The target was YbeY, an endoribonuclease from Cyanobacteriota. Its binding site spanned exposed strands, neighbouring helices and loops, with an aromatic and hydrophobic patch bordered by acidic side chains.

Target sequence: MDVEVNIEISPSIAQPPVTSELLHQWFCTWLKSIDLPPASAYELSLRLTDNQEIQSFNAQYRQQDRPTDVLAFAALETETPLLPGTEDPLYLGDLMISVEIARDQAKEQGHSEIVELAWLSAHGLLHLLGWDHPDEESLQAMWIKQESLLVQVGLELGTSGGCQIL

Starting design, a 63-residue minibinder: MVSKEELISFLSTFSAQEIAIILPDEEGRPLYEGDNYKAALESVSEEELHAKVKKRYPKVKYR

The two are predicted to dock like this:
């Protein structure tokens, strides 16, 4: 029902391609369309950052000393001591996205940085909700779902390199 | 390597409930100080803080 999205943008990102308000609208739209564990409200956090910071976290927490486009810290996949006030939001977790890699990937794919950030945000959200892609079939299922999420916010991949009205 | 300052900056985006789970007191109770979790995070060694985060999130996901 209610959605709280905590957005932080690293000071190293001078001109983020999206506003906090737009990101909030995406996650609110998506969470209303997805099956969720029952709760009165949901909360997640997103940090937009640079390659240096995300590489450090990738090395520390995944033992991969290189940048990556998105990291997801999925709280639903952890053991949570249960004494919820029925009014506390269900915490979904934290996302970290490299704006620098998103820019490079948008250029490589021929679409806008906005579309790429939506793609990565949707991917991260699915991870917070328990989706994973250990094989090709599950990866294709996630990509199909990500495309559906983009359509819900008026975006699509792989056309003229920008936002499309459906 | 993630510095303590970088880790605290990232953890500052986490909900208060989640920080309380990551950093409980000696009896396992949430740390409360009028929601001043930054001081509590700063009081813990860098190594201990990383260990607590790894314990909470043993499998970080990626694309």
């Amino acid at each position: 029902m209610d959605v709280e999205v905590n957005i932080e943008i690293s000071p190293s990102i001078a001109q983020p391609p999206v506003t906090s308000e737009l990101l909030h609208q995406w996650f609110c739209t998506w969470l209303k369309s997805i099956d969720l564990p029952p709760a009165s409200a949901y909360e997640l956090s997103l940090r937009l950052t640079d390659n240096q910071e995300i590489q450090s976290f990738n090395a520390q927490y995944r033992q991969q000393d290189r940048p990556t486009d998105v990291l997801a810290f999925a709280a639903l996949e952890t053991e949570t001591p249960l004494l919820p006030g029925t009014e506390d939001p269900l915490y979904l977790g934290d996302l970290m996205i490299s704006v620098e890699i998103a820019r490079d990937q948008a250029k490589e794919q021929g679409h806008s940085e906005i579309v790429e950030l939506a793609w990565l945000s949707a991917h991260g959200l699915l991870h917070l909700l328990g989706w994973d892609h250990p094989d090709e079939e599950s990866l294709q299922a996630m990509w199909i779902k990500q495309e559906s999420l983009l359509v819900q916010v008026g975006l699509e991949l792989g056309t003229s390199g920008g936002c499309q009205i459906l | 390597m993630v510095s303590k300052e970088e880790l605290i900056s990232f953890l500052s985006t986490f909900s208060a409930q989640e920080i309380a789970i990551i950093l409980p007191d000696e009896e396992g109770r949430p740390l409360y100080e009028g929601d001043n979790y930054k001081a509590a995070l700063e009081s813990v060694s860098e190594e201990e803080l990383h260990a607590k985060v790894k314990k909470r999130y043993p499998k970080v996901k990626y694309r």

All structures were modelled, so every effect on binding described here is a prediction rather than a measurement. Each trial mutated the best binder so far, called the parent sequence.

The first trial was Phe10Met + Lys54Glu. Phe10, in the binder's first helix, lay against target Arg47, Phe57, Phe73, Asp94 and Met96, while Lys54, in its fourth helix, rested on target Tyr61. The variant was a poorer predicted binder, with no reliable placement on the target. Losing the ring or reversing the charge could each have been responsible.

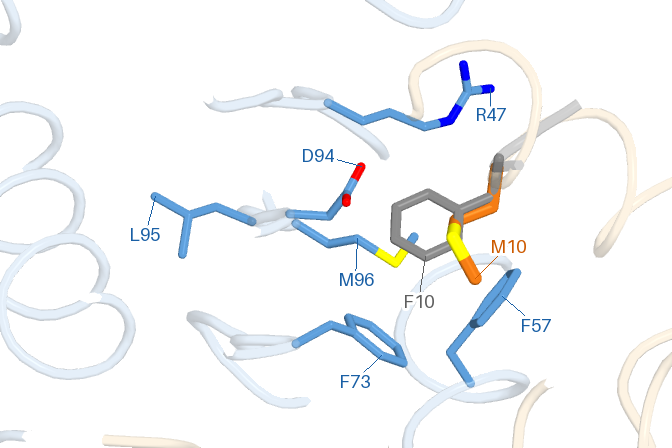
Phe10Met, with the old side chain in gray, the new one in orange, and target residues including Phe57, Phe73 and Met96 in blue. Throughout, dashed lines are the polar contacts of just the one model drawn; the text follows the consensus of the predictions, so the two can differ.

Next came Glu6Lys + Phe10Trp. Binder Glu6 sat close to the like-charged target Glu53, and Phe10 occupied the patch around target Phe57 and Phe73. This gave a better predicted binder, which became the parent sequence. Lys6 formed a salt bridge with target Glu53 and leaned on Phe57. Trp10 kept the hydrophobic contacts and hydrogen-bonded to target Asp94, although binder Thr13 lost its own bond there. Relieving repulsion and adding a ring that can donate a hydrogen bond both made chemical sense, but their contributions could not be separated.

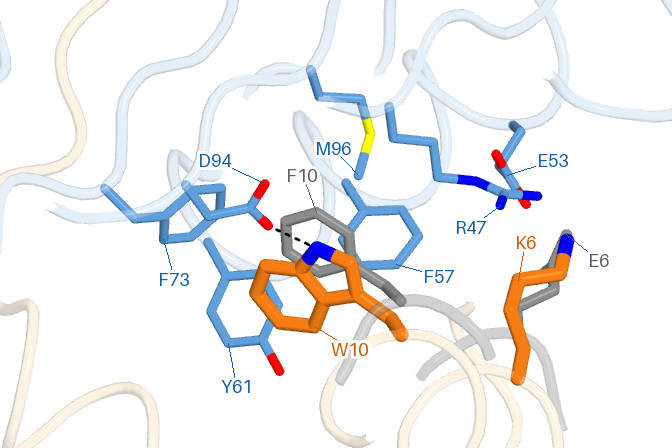
Glu6Lys + Phe10Trp near target Glu53, Phe57, Phe73, Asp94 and Met96.

In Gln17Glu + Arg56Gln, the binder's second-helix Gln17 had touched target Asp88, and its fourth-helix Arg56 had hydrogen-bonded to target Thr78 and the Glu79 backbone. The result was a much poorer predicted binder whose position was uncertain. Glutamate may have been repelled by the aspartate, and glutamine may have been too short to reach the loop.

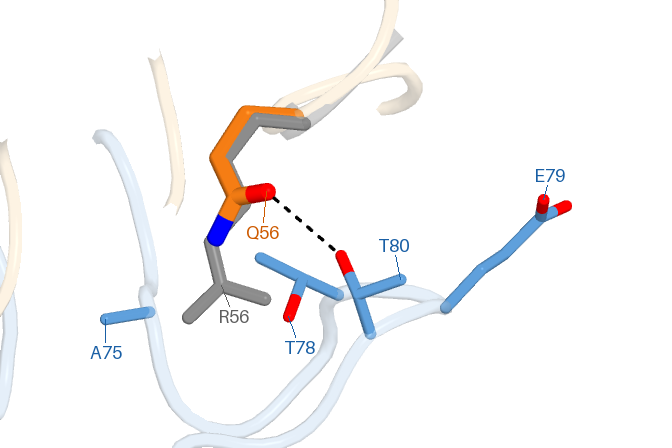
Arg56Gln beside target Thr78, Glu79 and Thr80.

His50Ile + Lys54Ile changed the binder's fourth helix, where both residues met target Gln60 and Tyr61. His50 hydrogen-bonded to the tyrosine and Lys54 to the glutamine's backbone. A far poorer predicted binder resulted, without a dependable bound structure. Isoleucine side chains can make neither bond, which may have mattered.

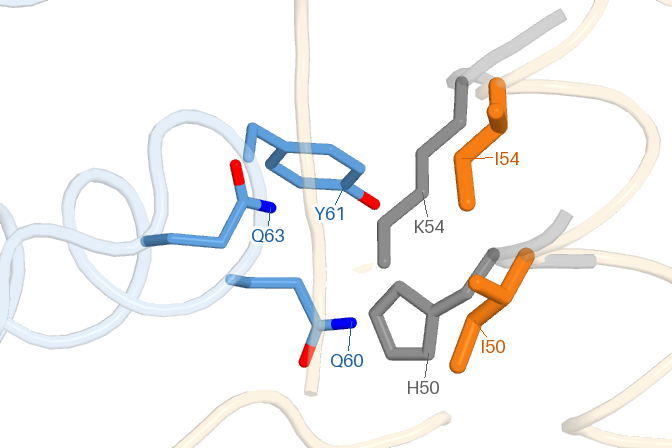
His50Ile + Lys54Ile, laid onto the parent's pose, near target Gln60 and Tyr61.

Met1Ile + Lys61Pro altered both ends of the binder. Met1 only grazed target Ser56 and Gln60. Lys61 paired backbone to backbone with target Ala72, touched His127, and formed salt bridges with Glu77 and Asp132. The variant was a much poorer predicted binder. Ile1 stayed peripheral, while Pro61 moved to target Tyr61, Arg62, Leu71 and Phe73, and binder Tyr62 took over the Ala72 pairing. Proline has neither a backbone NH nor a charge, which probably forced the tail to slip.

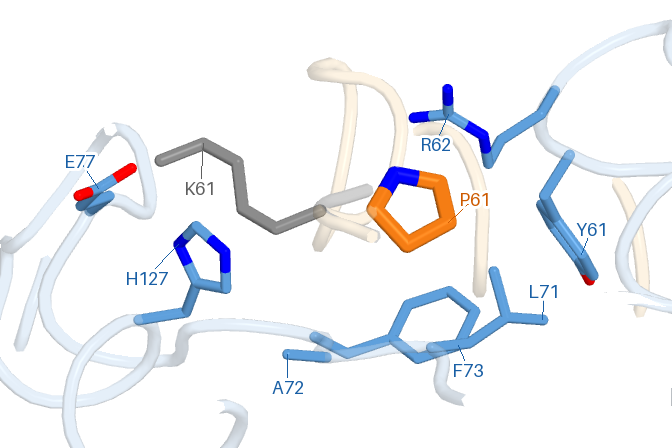
Lys61Pro near target Tyr61, Arg62, Leu71, Ala72 and Phe73.

The following trial was His50Tyr + Arg63Gln. Binder His50 bonded to target Tyr61. The terminal Arg63 formed a salt bridge with target Asp69, hydrogen-bonded to Gln105, and lay along Leu120 and His123. This was a far poorer predicted binder, and no clear binding mode emerged. Losing the terminal side chain's charge was a plausible cause, as was the bulkier ring at binder position 50.

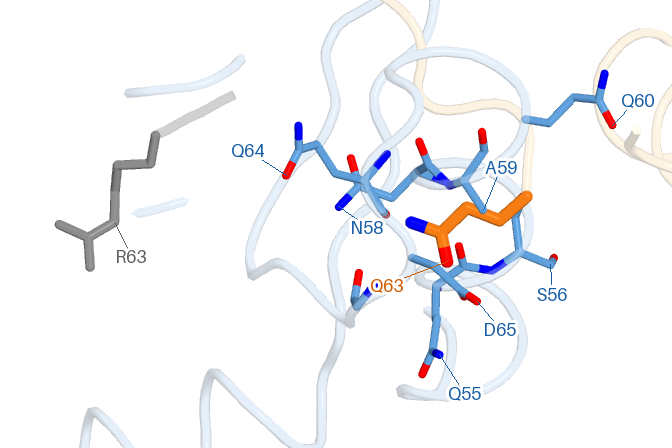
Arg63Gln, laid onto the parent's pose, with target Gln55, Ser56, Ala59 and Gln60.

Trp10Phe + Arg56Gln replaced the binder tryptophan that bonded to target Asp94 and the arginine that held target Thr78 and Glu79. The pair made a much poorer predicted binder that could not be placed with confidence. Phenylalanine had sat in the patch in the starting design, so suspicion fell more on the recurring Arg56Gln, though it was not tested alone.

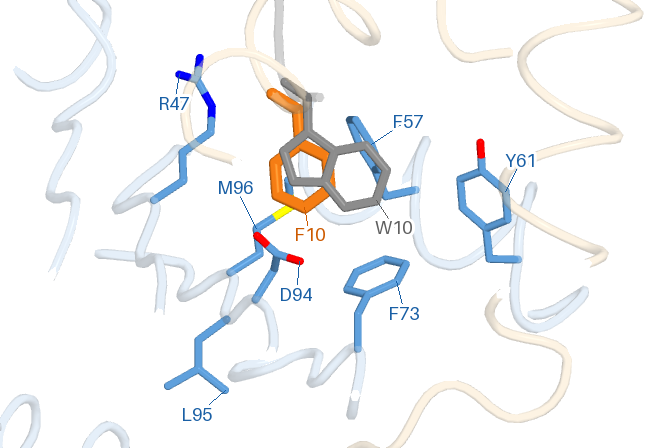
Trp10Phe among target Phe57, Phe73, Asp94 and Met96.

Thr13Arg + Lys61Tyr followed. Binder Thr13 touched target Glu8 and made backbone hydrogen bonds with Asn6 and Ser45, while Lys61 bridged target Glu77 and Asp132. The outcome was a poorer predicted binder. Arg13 gained a salt bridge to target Glu8, but lost the backbone bonds and approached the like-charged Arg47. Tyr61 of the binder kept the Ala72 pairing and hydrogen-bonded to target Glu77, probably an incomplete substitute for lysine's charge.

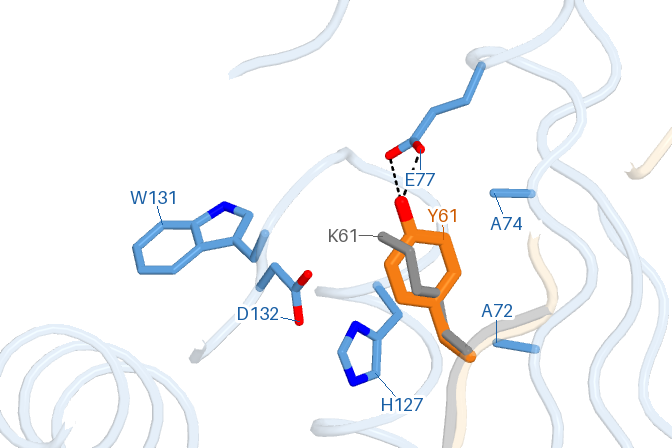
Lys61Tyr near target Ala72, Glu77, His127 and Asp132.

Arg56Gln + Arg63Asn exchanged the binder arginines that engaged target Thr78 and Asp69, respectively. The variant was a far poorer predicted binder, with no trustworthy orientation. Shorter, neutral amides presumably lacked the reach and charge that suited this acidic surface.

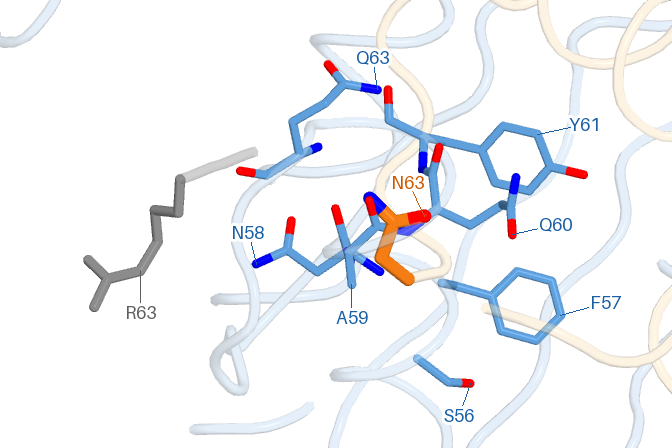
Arg63Asn, laid onto the parent's pose, with target Ser56, Ala59, Gln60 and Tyr61.

With Gln17Leu + Arg63Tyr, the binder residues changed were those meeting target Asp88 and Asp69. A much poorer predicted binder came out, and its placement was unresolved. Leucine offers an aspartate no polar partner, and tyrosine cannot form a salt bridge, so either could have contributed.

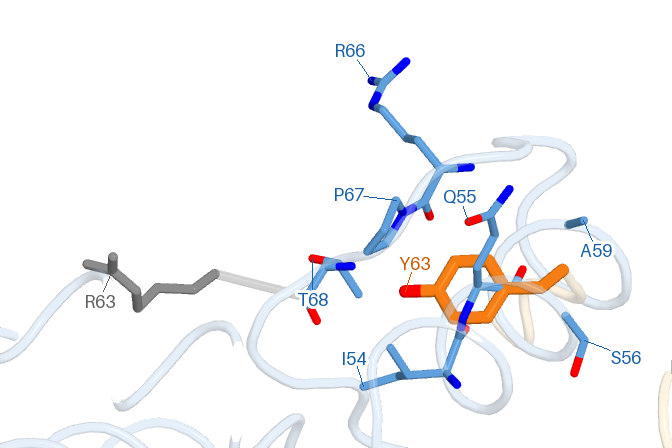
Arg63Tyr, laid onto the parent's pose, with target Gln55, Arg66, Pro67 and Thr68.

Glu18Leu + Val53Met concerned binder residues resting on tyrosines, Glu18 on target Tyr91 and Val53 on target Tyr61. It produced a far poorer predicted binder. Both replacements kept those contacts, but binder Trp10 lost its bond to target Asp94, Phe14 left target Tyr91, and Tyr57 left target Ala75. The new side chains may have shifted the binder's seating, though their own contacts did not explain the drop.

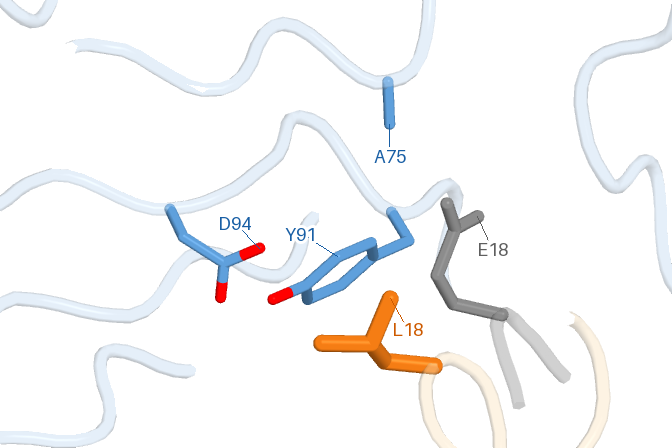
Glu18Leu beside target Tyr91, with Ala75 and Asp94.

Then came Trp10Phe + Arg63Met, at the binder's hydrogen bond to target Asp94 and its salt bridge to target Asp69. This too was a much poorer predicted binder, lacking a credible bound arrangement. Methionine retains much of arginine's length without its charge, hinting that length was not enough, although the tryptophan's bond was removed as well.

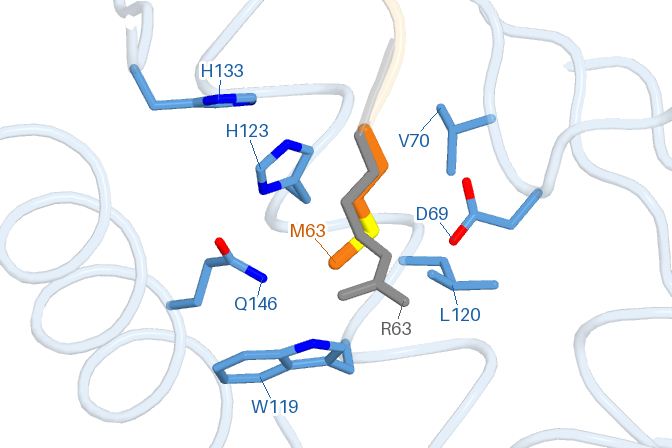
Arg63Met near target Asp69, Leu120, His123 and His133.

In Gln17Asp + Tyr57Phe, binder Gln17 had touched target Asp88, and Tyr57 had nestled against target Phe73, Ala74, Ala75 and Thr78. The variant was a far poorer predicted binder with no well-defined position. The tyrosine had shown no hydrogen bond to the target, so repulsion between the aspartates was the readier explanation, but a role for the hydroxyl remained possible.

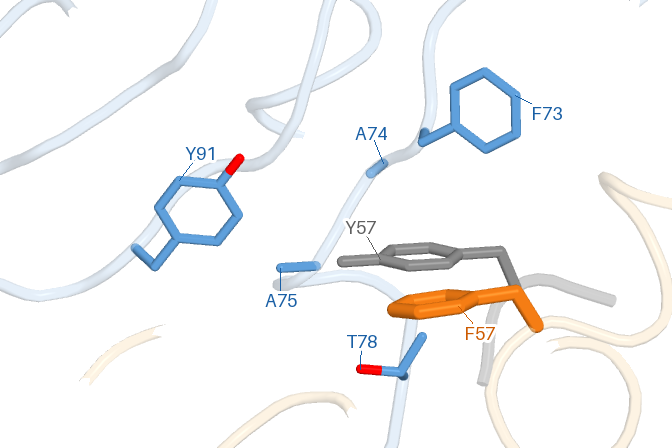
Tyr57Phe, laid onto the parent's pose, beside target Phe73, Ala74, Ala75 and Thr78.

Ile21Val + Pro24Arg changed a second-helix residue and a loop residue of the binder, neither in consistent contact with the target. The variant was a better predicted binder and became the parent sequence. Val21 just brushed target Thr80, and Arg24 found no lasting partner. Elsewhere, binder Lys54 settled against target Gln60, and Arg63 gained a backbone hydrogen bond to target His133 while leaving Leu120 and His123. The contacts offered no clear explanation, though an indirect effect on the binder's shape or charge was conceivable.

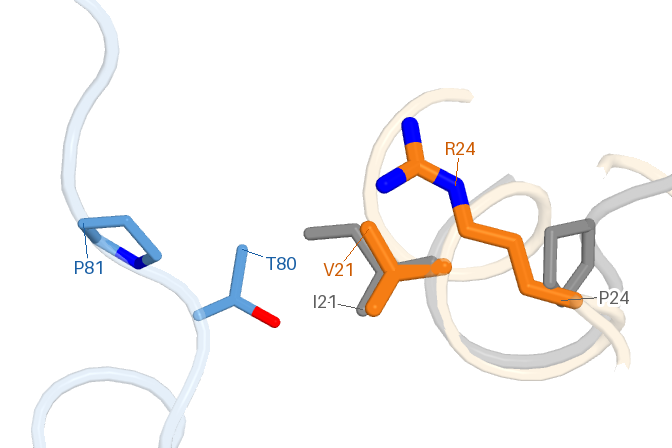
Ile21Val + Pro24Arg, with target Thr80 and Pro81.

Gln17Lys + Glu18Thr was tried on this new parent, where binder Gln17 hydrogen-bonded to target Asp88 and Glu18 lay on target Tyr91. It was a much poorer predicted binder. Lys17 touched target Leu82 and Asp88 and bonded to Thr86, but formed no salt bridge. Thr18 stayed on the tyrosine. The binder also lost its bonds to target Asn6 and His133, suggesting a wider disturbance that a seemingly complementary charge did not offset.

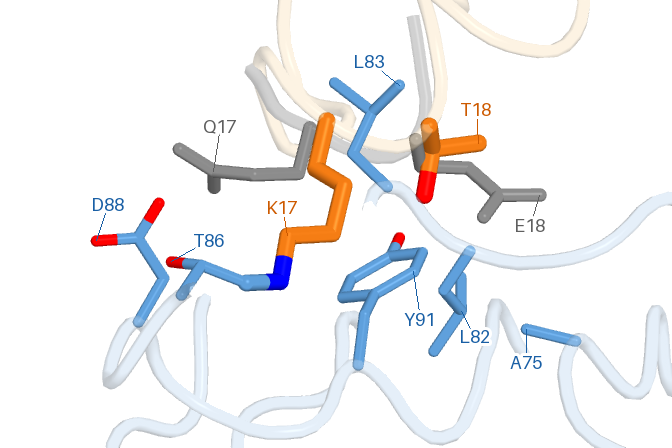
Gln17Lys + Glu18Thr near target Leu82, Thr86, Asp88 and Tyr91.

Ser15His + Arg63Leu replaced a binder loop serine touching target Tyr91 and the arginine bonded to target Asp69, Gln105 and His133. The result was a far poorer predicted binder. His15 added a hydrogen bond to target Glu43 and contact with Pro89, whereas Leu63 merely rested against target Asp69 and His123. The lost polar bonds at the terminus probably outweighed the gains.

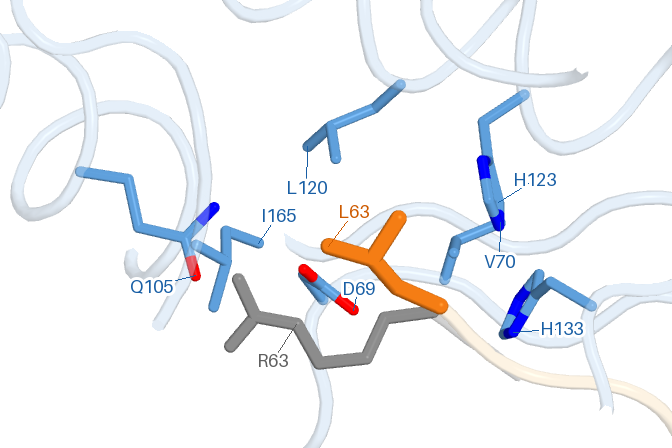
Arg63Leu near target Asp69, Gln105, His123 and His133.

Val2Thr + Trp10Pro involved binder Val2, which lay on target Ser56 and Phe57, and Trp10, which covered the hydrophobic patch. A much poorer predicted binder resulted. Thr2 made no stable contact, Pro10 only skimmed target Arg47, and binder Lys6 came away from target Phe57. Proline probably left the patch unfilled and may also have distorted the first helix.

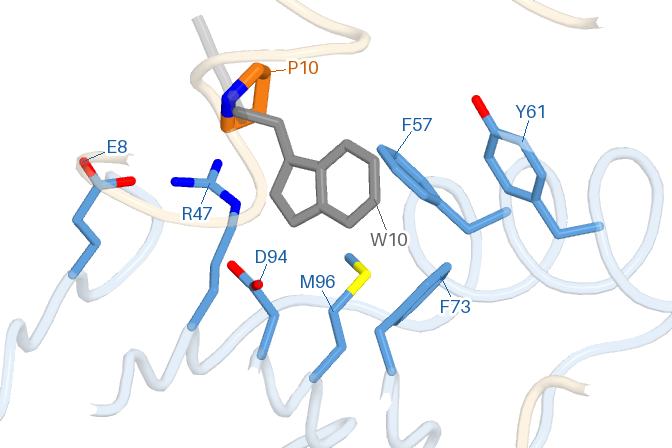
Trp10Pro with target Arg47, Phe57, Phe73, Asp94 and Met96.

For Val53Ser + Lys61Leu, binder Val53 had rested on target Tyr61, and Lys61 had bridged target Glu77 and Asp132. The variant was a far poorer predicted binder. Ser53 hydrogen-bonded to the tyrosine. Leu61 kept the pairing with target Ala72 and contact with His127 but lost the salt bridges, and binder Lys6 lost its bridge to target Glu53. As with tyrosine at binder position 61, the backbone pairing seemed insufficient without the charge.

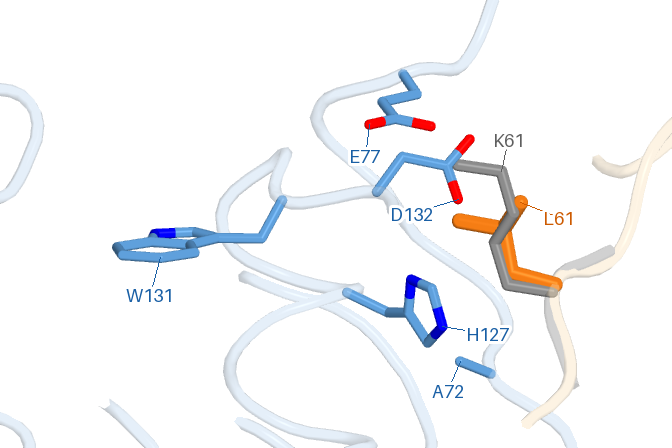
Lys61Leu near target Ala72, Glu77, His127 and Asp132.

Ser15Arg + Arg63Glu changed the binder serine beside target Tyr91 and the arginine paired with target Asp69. This was a much poorer predicted binder for which no convincing complex was found. Glutamate would be expected to repel the aspartate, and the large arginine may have crowded the loop.

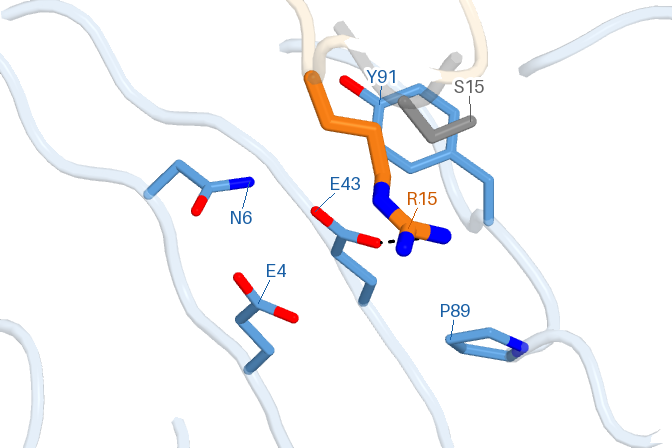
Ser15Arg near target Glu43, Pro89 and Tyr91.

The best design overall carried Glu6Lys + Phe10Trp + Ile21Val + Pro24Arg. It was a far better predicted binder than the starting design, and its interface was modelled with confidence.

Final sequence: MVSKEKLISWLSTFSAQEIAVILRDEEGRPLYEGDNYKAALESVSEEELHAKVKKRYPKVKYR

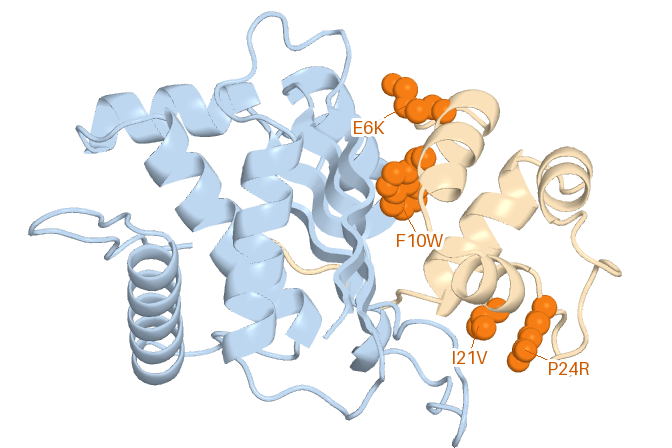
The whole final complex, with the target in pale blue, the binder in pale orange, and side chains that differ from the start as orange spheres.

Because mutations came in pairs, the preferences at single positions remain inferences. The predictions favored a large aromatic at binder position 10, preferably tryptophan, covering target Phe57, Phe73 and Met96 and bonding to Asp94. They also favored positive side chains facing the target's acids, with binder Lys6 at Glu53, Lys61 between Glu77 and Asp132, and Arg63 at Asp69. The tail appeared to need a backbone free to pair with target Ala72.

Around these anchors, the models favored keeping binder Arg56 at the target's Thr78 loop, a neutral Gln17 at target Asp88, and small Thr13 and Ser15 by the strands. They likewise favored binder His50, Val53 and Lys54 around target Tyr61, and Tyr57 on target Phe73. Binder Val21 and Arg24 were worth keeping, though their role was unclear. The predictions argued against acids facing acids, proline at binder positions 10 or 61, and trading the lysine and arginine anchors for neutral side chains, even when new contacts appeared elsewhere.